# Designing a minibinder for a RelE/ParE family toxin

The target is a bacterial toxin of the RelE/ParE family, part of a type II toxin-antitoxin system.

Target sequence: MPSKKVGLHEAAFAEAQAAYDWYATRNPAAAAAFIDELDHAIEQIGMFPDTGPSHLSGTRRYVMRRFPFTVIYRERERTIEIVAVAHARRRPGYWKERLKH

Starting binder sequence: MSEEERIEKAKEEGIEKLDEALEKYDDPEYVKILKRLKEMVEEVEDEDEVDDALDEFEDTMVEIYGDEENEGLGMALMQVYLSMVAQYYENR

All structures and binding changes described here are computed predictions, not experimental observations.

## Round 1: Y81V

What happens when Tyr81, in the binder's helix 4, becomes valine?

Y81V is predicted to diminish binding sharply. Tyrosine rests against target Pro68 and hydrogen-bonds to target Arg89, whereas valine only grazes the proline. The short side chain probably cannot fill the space the ring occupies. The starting design remains the current lead.

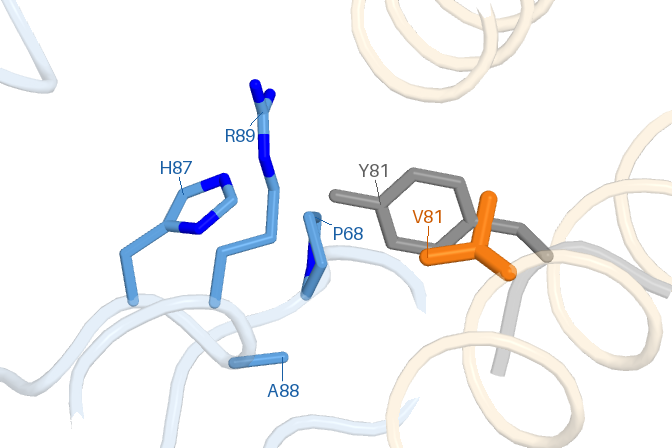
Y81V near target Pro68, His87, Ala88 and Arg89, with the old side chain gray, the new one orange and target residues blue. Only one of the repeated predictions is pictured each time, with dashes for its possible hydrogen bonds; the text counts only contacts that most of the models share.

## Round 2: E63M and Y81E

How does the binder fare with methionine at 63 in helix 3 and glutamate at 81?

Predicted affinity is lower, and the pair is dropped. Either side chain at 63 just brushes target Asn27. Glu81 forms a salt bridge with target Arg89 but gives up Pro68, and binder Asp51 loses its backbone hydrogen bond to Arg89. A charge pair may be a poor substitute for the ring, though neither mutation is tested alone.

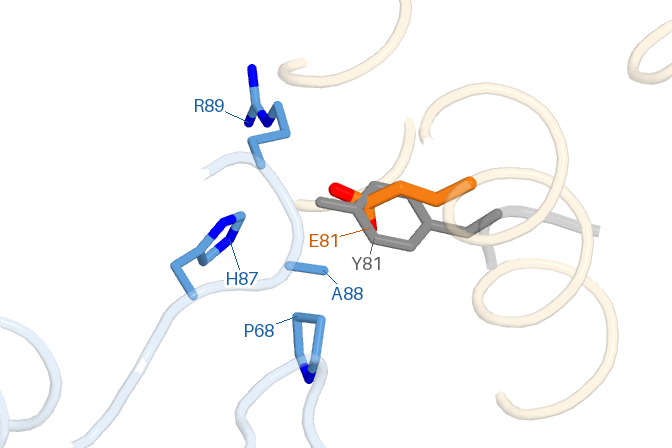
Y81E beside target Pro68, His87, Ala88 and Arg89.

## Round 3: Y65F

Does it matter if Tyr65, in a binder loop, loses its hydroxyl group?

Y65F is predicted to boost binding and joins the current lead. Phenylalanine keeps the backbone hydrogen bond to target Asn27 and the contacts with Ala29, Ala30, Ala33 and Arg66, and it adds target Phe67. This largely nonpolar patch probably suits a side chain with no polar tip to bury.

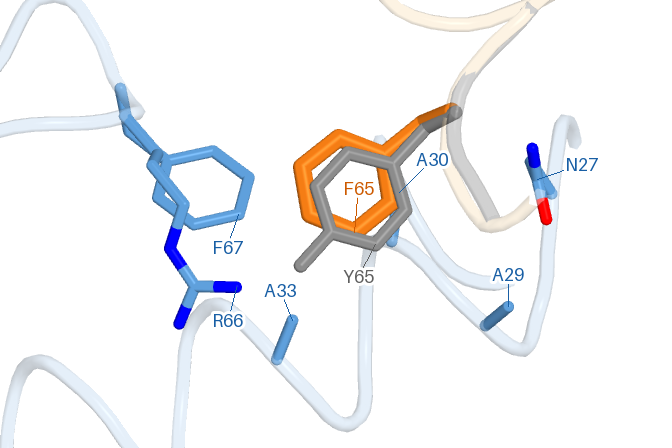
Y65F with target Asn27, Ala29, Ala30, Ala33, Arg66 and Phe67.

## Round 4: M75E and M78N

What follows when two methionines in the binder's helix 4 turn polar?

The pair is computed to be favorable, and both mutations are carried forward. Met75 lies against target Arg65, and Glu75 turns that contact into a salt bridge. Met78 touches target Phe67 and Pro68, while Asn78 nestles against Arg65, Arg66 and Phe67 and hydrogen-bonds to the backbone of Met64, Arg65 and Phe67.

A small amide plausibly suits the exposed backbone of this target loop, although the two mutations' shares cannot be separated. Binder Leu82 also gains contact with target Pro68.

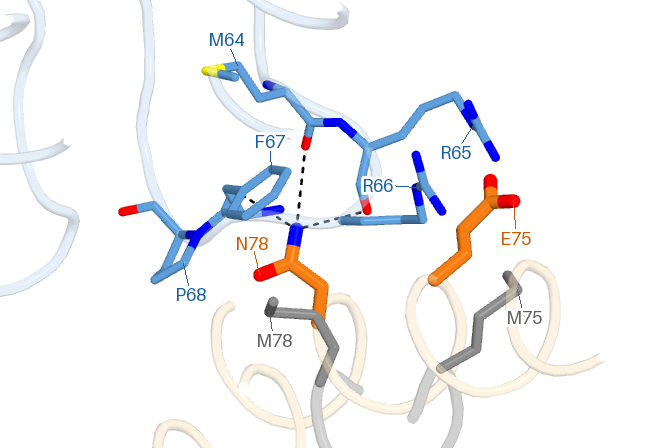
M78N and M75E along the target loop from Met64 to Pro68.

## Round 5: E75F and N78E

What if those same binder positions take phenylalanine and glutamate?

Predicted affinity is far lower, so the current lead stands. Phe75 loses the salt bridge to target Arg65 and finds no lasting contact. Glu78 merely skims the target loop, and the backbone hydrogen bonds vanish. Unlike asparagine, a charged glutamate side chain cannot donate hydrogen bonds, which may explain part of the loss.

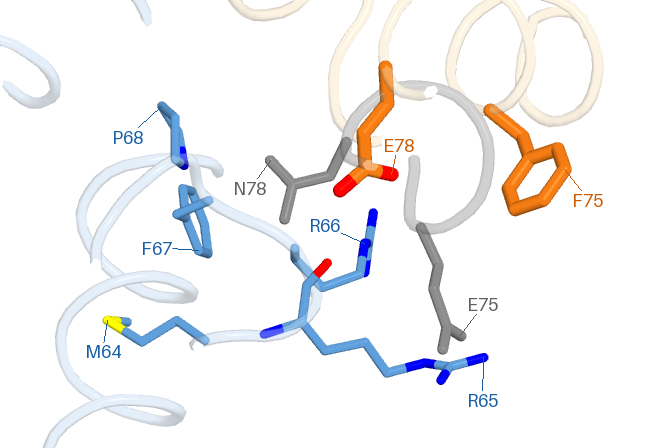
N78E and E75F beside target Met64, Arg65, Arg66, Phe67 and Pro68.

## Round 6: D55E and L82V

What comes of lengthening the binder's Asp55 in helix 3 while shortening Leu82 in helix 4?

Together these mutations are predicted to diminish binding, and neither is kept. Asp55 makes a salt bridge with target Arg89, but Glu55 hardly meets it. Valine, like leucine, still touches target Pro68. The lost bridge is a plausible cause, suggesting that length matters as well as charge, but the smaller valine could also contribute.

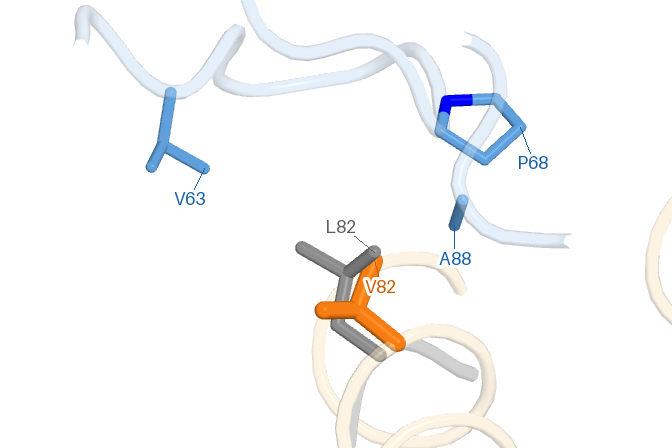
L82V near target Val63, Pro68 and Ala88.

## Round 7: F65W and Y81E

How does the binder respond to tryptophan at 65 combined with glutamate at 81?

This combination is computed to be strongly unfavorable and is discarded. Trp65 keeps most of phenylalanine's contacts but loses target Ala29. Glu81 forms a salt bridge with target Arg89, this time staying against Pro68. The contacts alone do not explain so large a drop. Tryptophan may be too bulky, and glutamate may fill the tyrosine's space poorly.

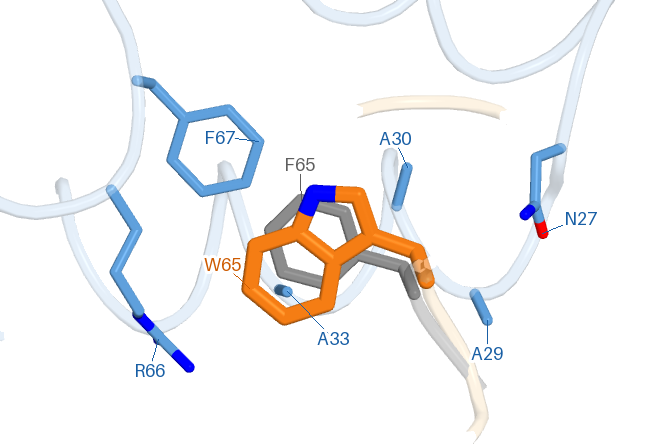
F65W with target Asn27, Ala29, Ala30, Ala33, Arg66 and Phe67.

## Round 8: D59S

What does serine do in place of Asp59 in the binder's helix 3?

Predicted affinity is essentially unchanged, and the current lead keeps aspartate. Asp59 has only a glancing contact with target Trp22, and serine has no persistent partner. The position seems to lie at the margin of the interface.

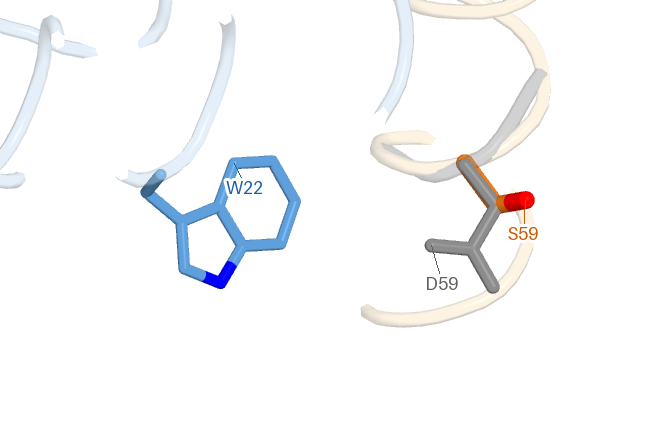
D59S near target Trp22.

## Round 9: L54D and F65D

What is the effect of aspartate at both Leu54, in the binder's helix 3, and Phe65?

The pair is predicted to diminish binding greatly and is not adopted. Asp54 stays against target Arg89, as leucine does, and adds a salt bridge. Asp65 retains target Arg66 and Phe67 but loses the alanines and the backbone hydrogen bond to Asn27. Putting a charge on that nonpolar patch is probably costly, though losing the leucine may hurt too.

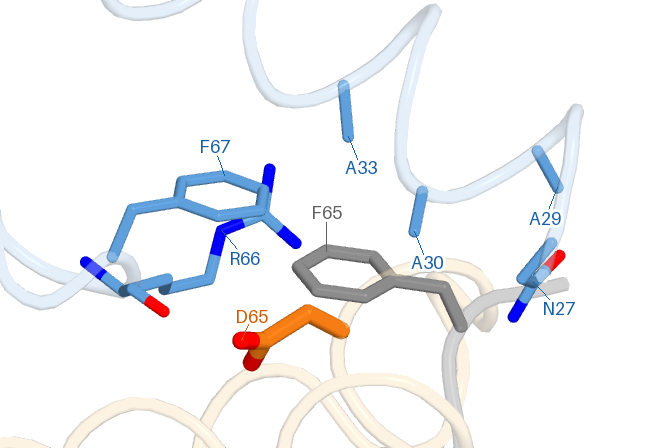
F65D with target Asn27, Ala29, Ala30, Ala33, Arg66 and Phe67.

## Round 10: M61K

How does lysine compare with Met61 in the binder's helix 3?

With M61K, predicted affinity is lower, so methionine stays. Met61 lightly touches target Arg66, Phe67 and Pro68. Lysine leans on Arg66 and hydrogen-bonds to its backbone, while binder Glu58 trades a hydrogen bond with target His87 for one with Tyr23. A positive charge beside the target's arginines probably costs more than the new contacts return.

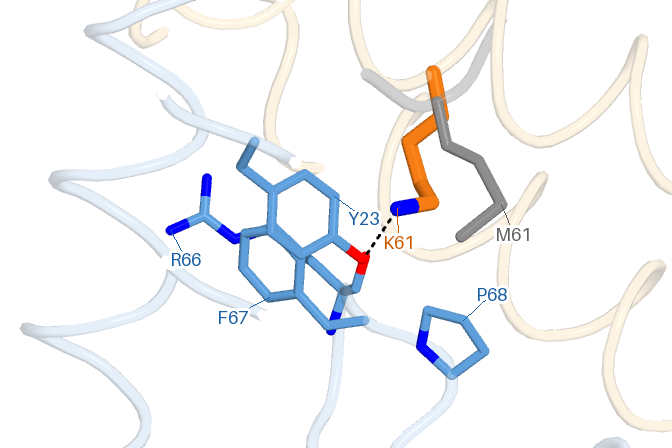
M61K among target Tyr23, Arg66, Phe67 and Pro68.

## Round 11: E75Q

What happens when the binder's Glu75 becomes its neutral amide?

E75Q is computed to be roughly neutral and is not carried forward. Glutamine replaces the salt bridge to target Arg65 with a hydrogen bond and lies along Arg65 and Arg66. A polar partner appears to be enough here, even without a charge.

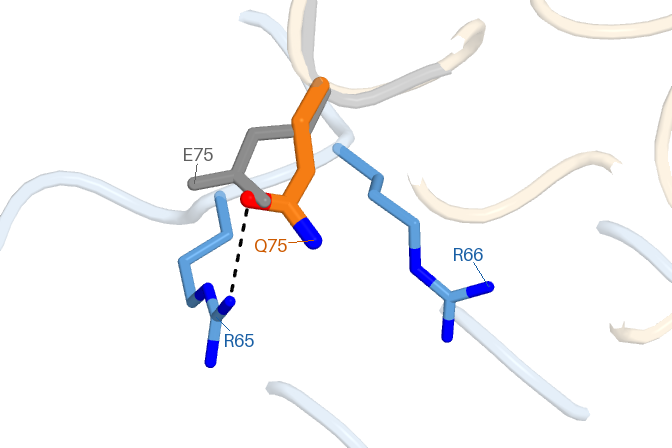
E75Q beside target Arg65 and Arg66.

## Round 12: E71R and N78H

What do arginine at 71 and histidine at 78 do in the binder's helix 4?

They are computed to be unfavorable, leaving the current lead in place. Glu71 forms a salt bridge with target Arg65 and touches Arg66, whereas Arg71 makes no stable contact. His78 sits against target Phe67 and Pro68 but keeps only the Arg65 portion of asparagine's backbone hydrogen bonding. Charge repulsion and a poorer fit to the loop could both be responsible.

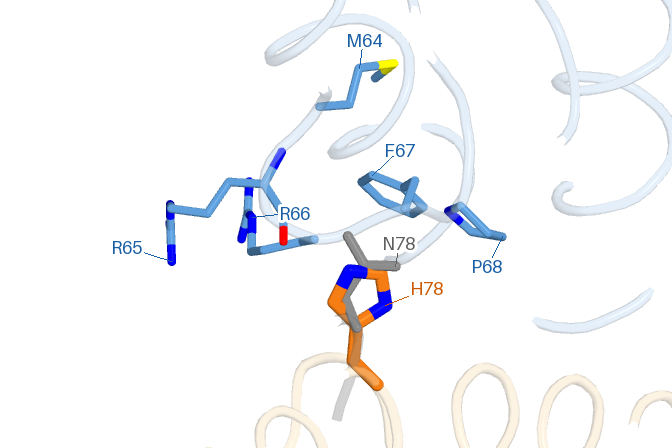
N78H along the target loop from Met64 to Pro68.

## Round 13: E58N

What results from exchanging Glu58, in the binder's helix 3, for asparagine?

Predicted affinity hardly moves, and glutamate is retained. Glu58 contacts target Pro68 and hydrogen-bonds to His87, while Asn58 only brushes Trp22 and Pro68. The contacts would suggest a loss, so these interactions may be worth little overall.

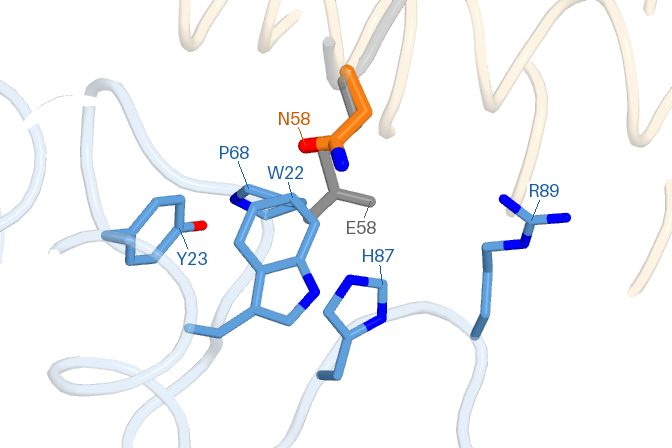
E58N near target Trp22, Tyr23, Pro68, His87 and Arg89.

## Round 14: L54D and V62Y

How does the binder's helix 3 take to aspartate at 54 and tyrosine at 62?

Predicted affinity is much lower, and the pair is set aside. In the current lead, Leu54 touches target Arg89, and Val62 sits against target Trp22 and Tyr23 with a backbone hydrogen bond to Asn27. The variant cannot be placed reliably on the target, so its contacts are unknown. Tyrosine might crowd the site, but L54D could equally be responsible.

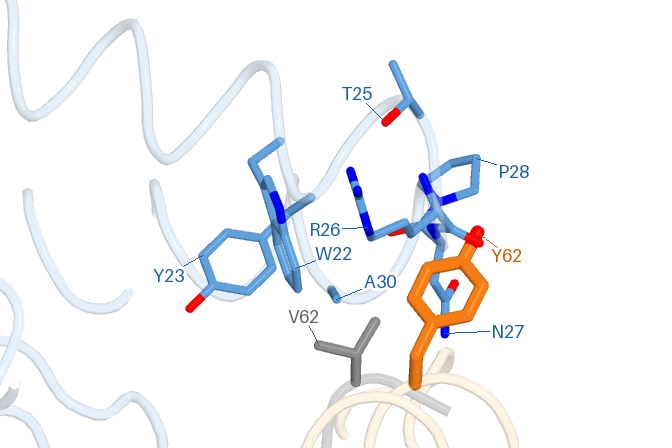
V62Y, with the variant laid onto the earlier design's pose, near target Trp22, Tyr23, Arg26 and Asn27.

## Round 15: V62T and G74I

What about threonine at binder position 62, with isoleucine replacing Gly74 in helix 4?

Predicted affinity is higher, and both mutations enter the current lead. Threonine, similar in shape to valine, preserves the contacts with target Trp22, Tyr23 and Asn27. Gly74 scarcely reaches target Arg66, but isoleucine presses against it. Binder Glu63 also gains a backbone hydrogen bond to target Asn27.

Arginine's hydrocarbon stem can support nonpolar packing, which may account for the gain, although neither mutation is isolated.

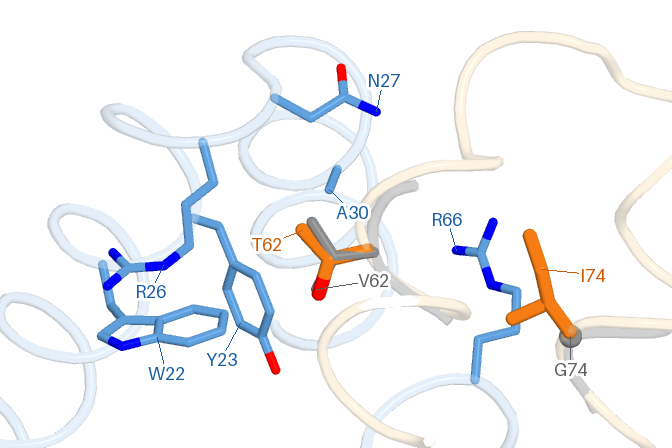
V62T and G74I with target Trp22, Tyr23, Asn27 and Arg66.

## Round 16: F65M

How does flexible methionine compare with the binder's Phe65?

F65M is predicted to leave binding about the same, so phenylalanine stays. Methionine loses target Ala29 but holds Ala30, Ala33, Arg66, Phe67 and the backbone hydrogen bond to Asn27. The patch apparently accepts a nonpolar side chain without a ring.

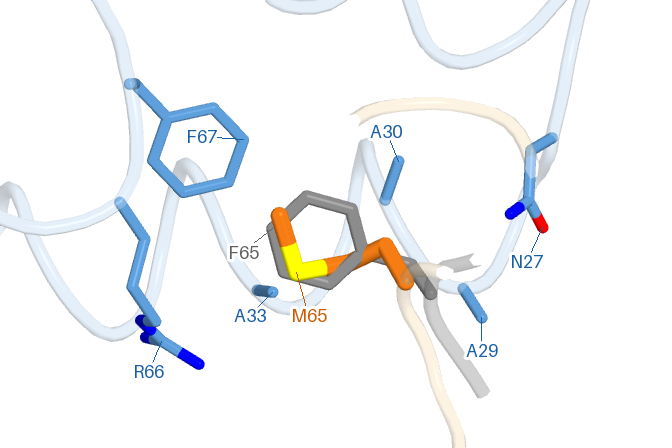
F65M with target Asn27, Ala29, Ala30, Ala33, Arg66 and Phe67.

## Round 17: I64L

Does swapping Ile64 for leucine in the binder's helix 3 make a difference?

The swap is computed to have little effect and is not kept. Neither residue engages the target consistently, which probably explains why such a conservative change is tolerated.

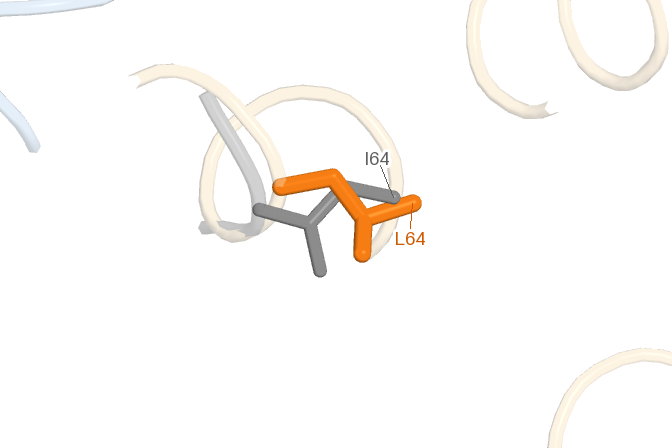
I64L, with no target residue close enough to be drawn.

## Round 18: Y81F

What happens when the binder's Tyr81 loses its hydroxyl group?

Predicted affinity holds steady, and the current lead keeps tyrosine. Phenylalanine gives up the hydrogen bond to target Arg89 but lies against Pro68, His87 and Arg89. Set beside the valine and glutamate variants, this suggests that the ring matters more than the hydrogen bond.

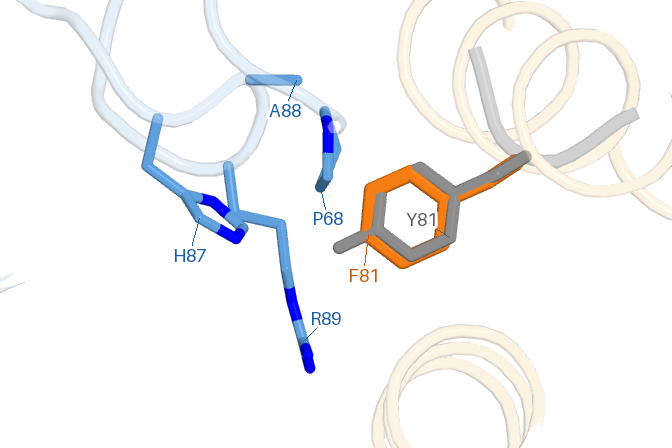
Y81F beside target Pro68, His87, Ala88 and Arg89.

## Round 19: F65L

How does leucine fare at binder position 65?

F65L is computed to be about neutral, and phenylalanine is retained. Leucine keeps target Ala30, Phe67 and the backbone hydrogen bond to Asn27, while losing Ala29, Ala33 and Arg66. Covering the core of the patch with a nonpolar group seems sufficient.

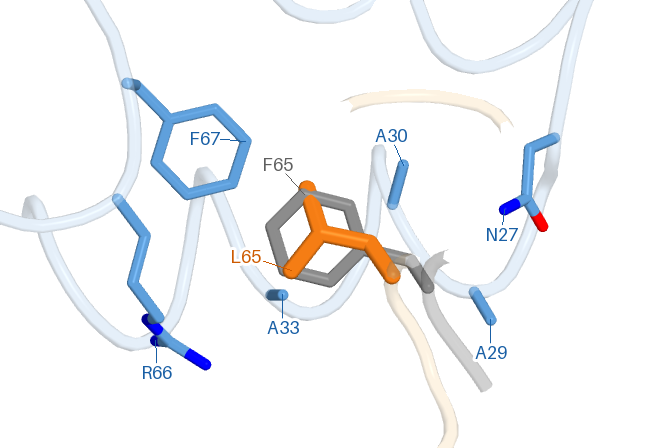
F65L with target Asn27, Ala29, Ala30, Ala33, Arg66 and Phe67.

## The final design

The best design overall comes from round 15 and carries V62T, Y65F, G74I, M75E and M78N. Its predicted affinity is far higher than the starting binder's, and its interface is modelled with confidence.

Final binder sequence: MSEEERIEKAKEEGIEKLDEALEKYDDPEYVKILKRLKEMVEEVEDEDEVDDALDEFEDTMTEIFGDEENEGLIEALNQVYLSMVAQYYENR

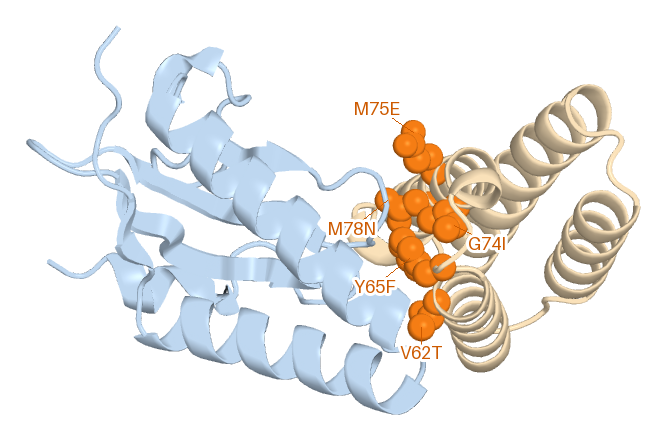
The final complex, with the target pale blue, the binder pale orange and side chains that differ from the start as orange spheres.

## What this target wants from a binder

The predictions favor two hydrophobic anchors. Binder position 65 covers the patch around target Ala30 and Phe67, where phenylalanine, methionine and leucine do similarly well and phenylalanine beats tyrosine. Position 81 needs an aromatic ring against target Pro68, with or without a hydroxyl.

Along the target loop from Met64 to Phe67, the favored binder combination is asparagine at 78 for backbone hydrogen bonds, glutamate or glutamine at 75 for Arg65, and acidic Glu71 near the arginines. Isoleucine at 74 against target Arg66 is favored together with compact threonine at 62 beside target Trp22 and Tyr23. Around target Arg89, the best design retains its own Asp51, Leu54 and Asp55. Binder positions 58, 59 and 64 tolerate the substitutions tried.

The predictions argue against valine at 81 and against a positive charge at 61, near the target's arginines. With less certainty, because these come from paired mutations, they also disfavor acids at 54, 65, 78 and 81, arginine at 71, and bulkier rings at 62, 65 and 78. Despite the target's many arginines, designs that trade a hydrophobic anchor for an acid consistently have lower predicted affinity.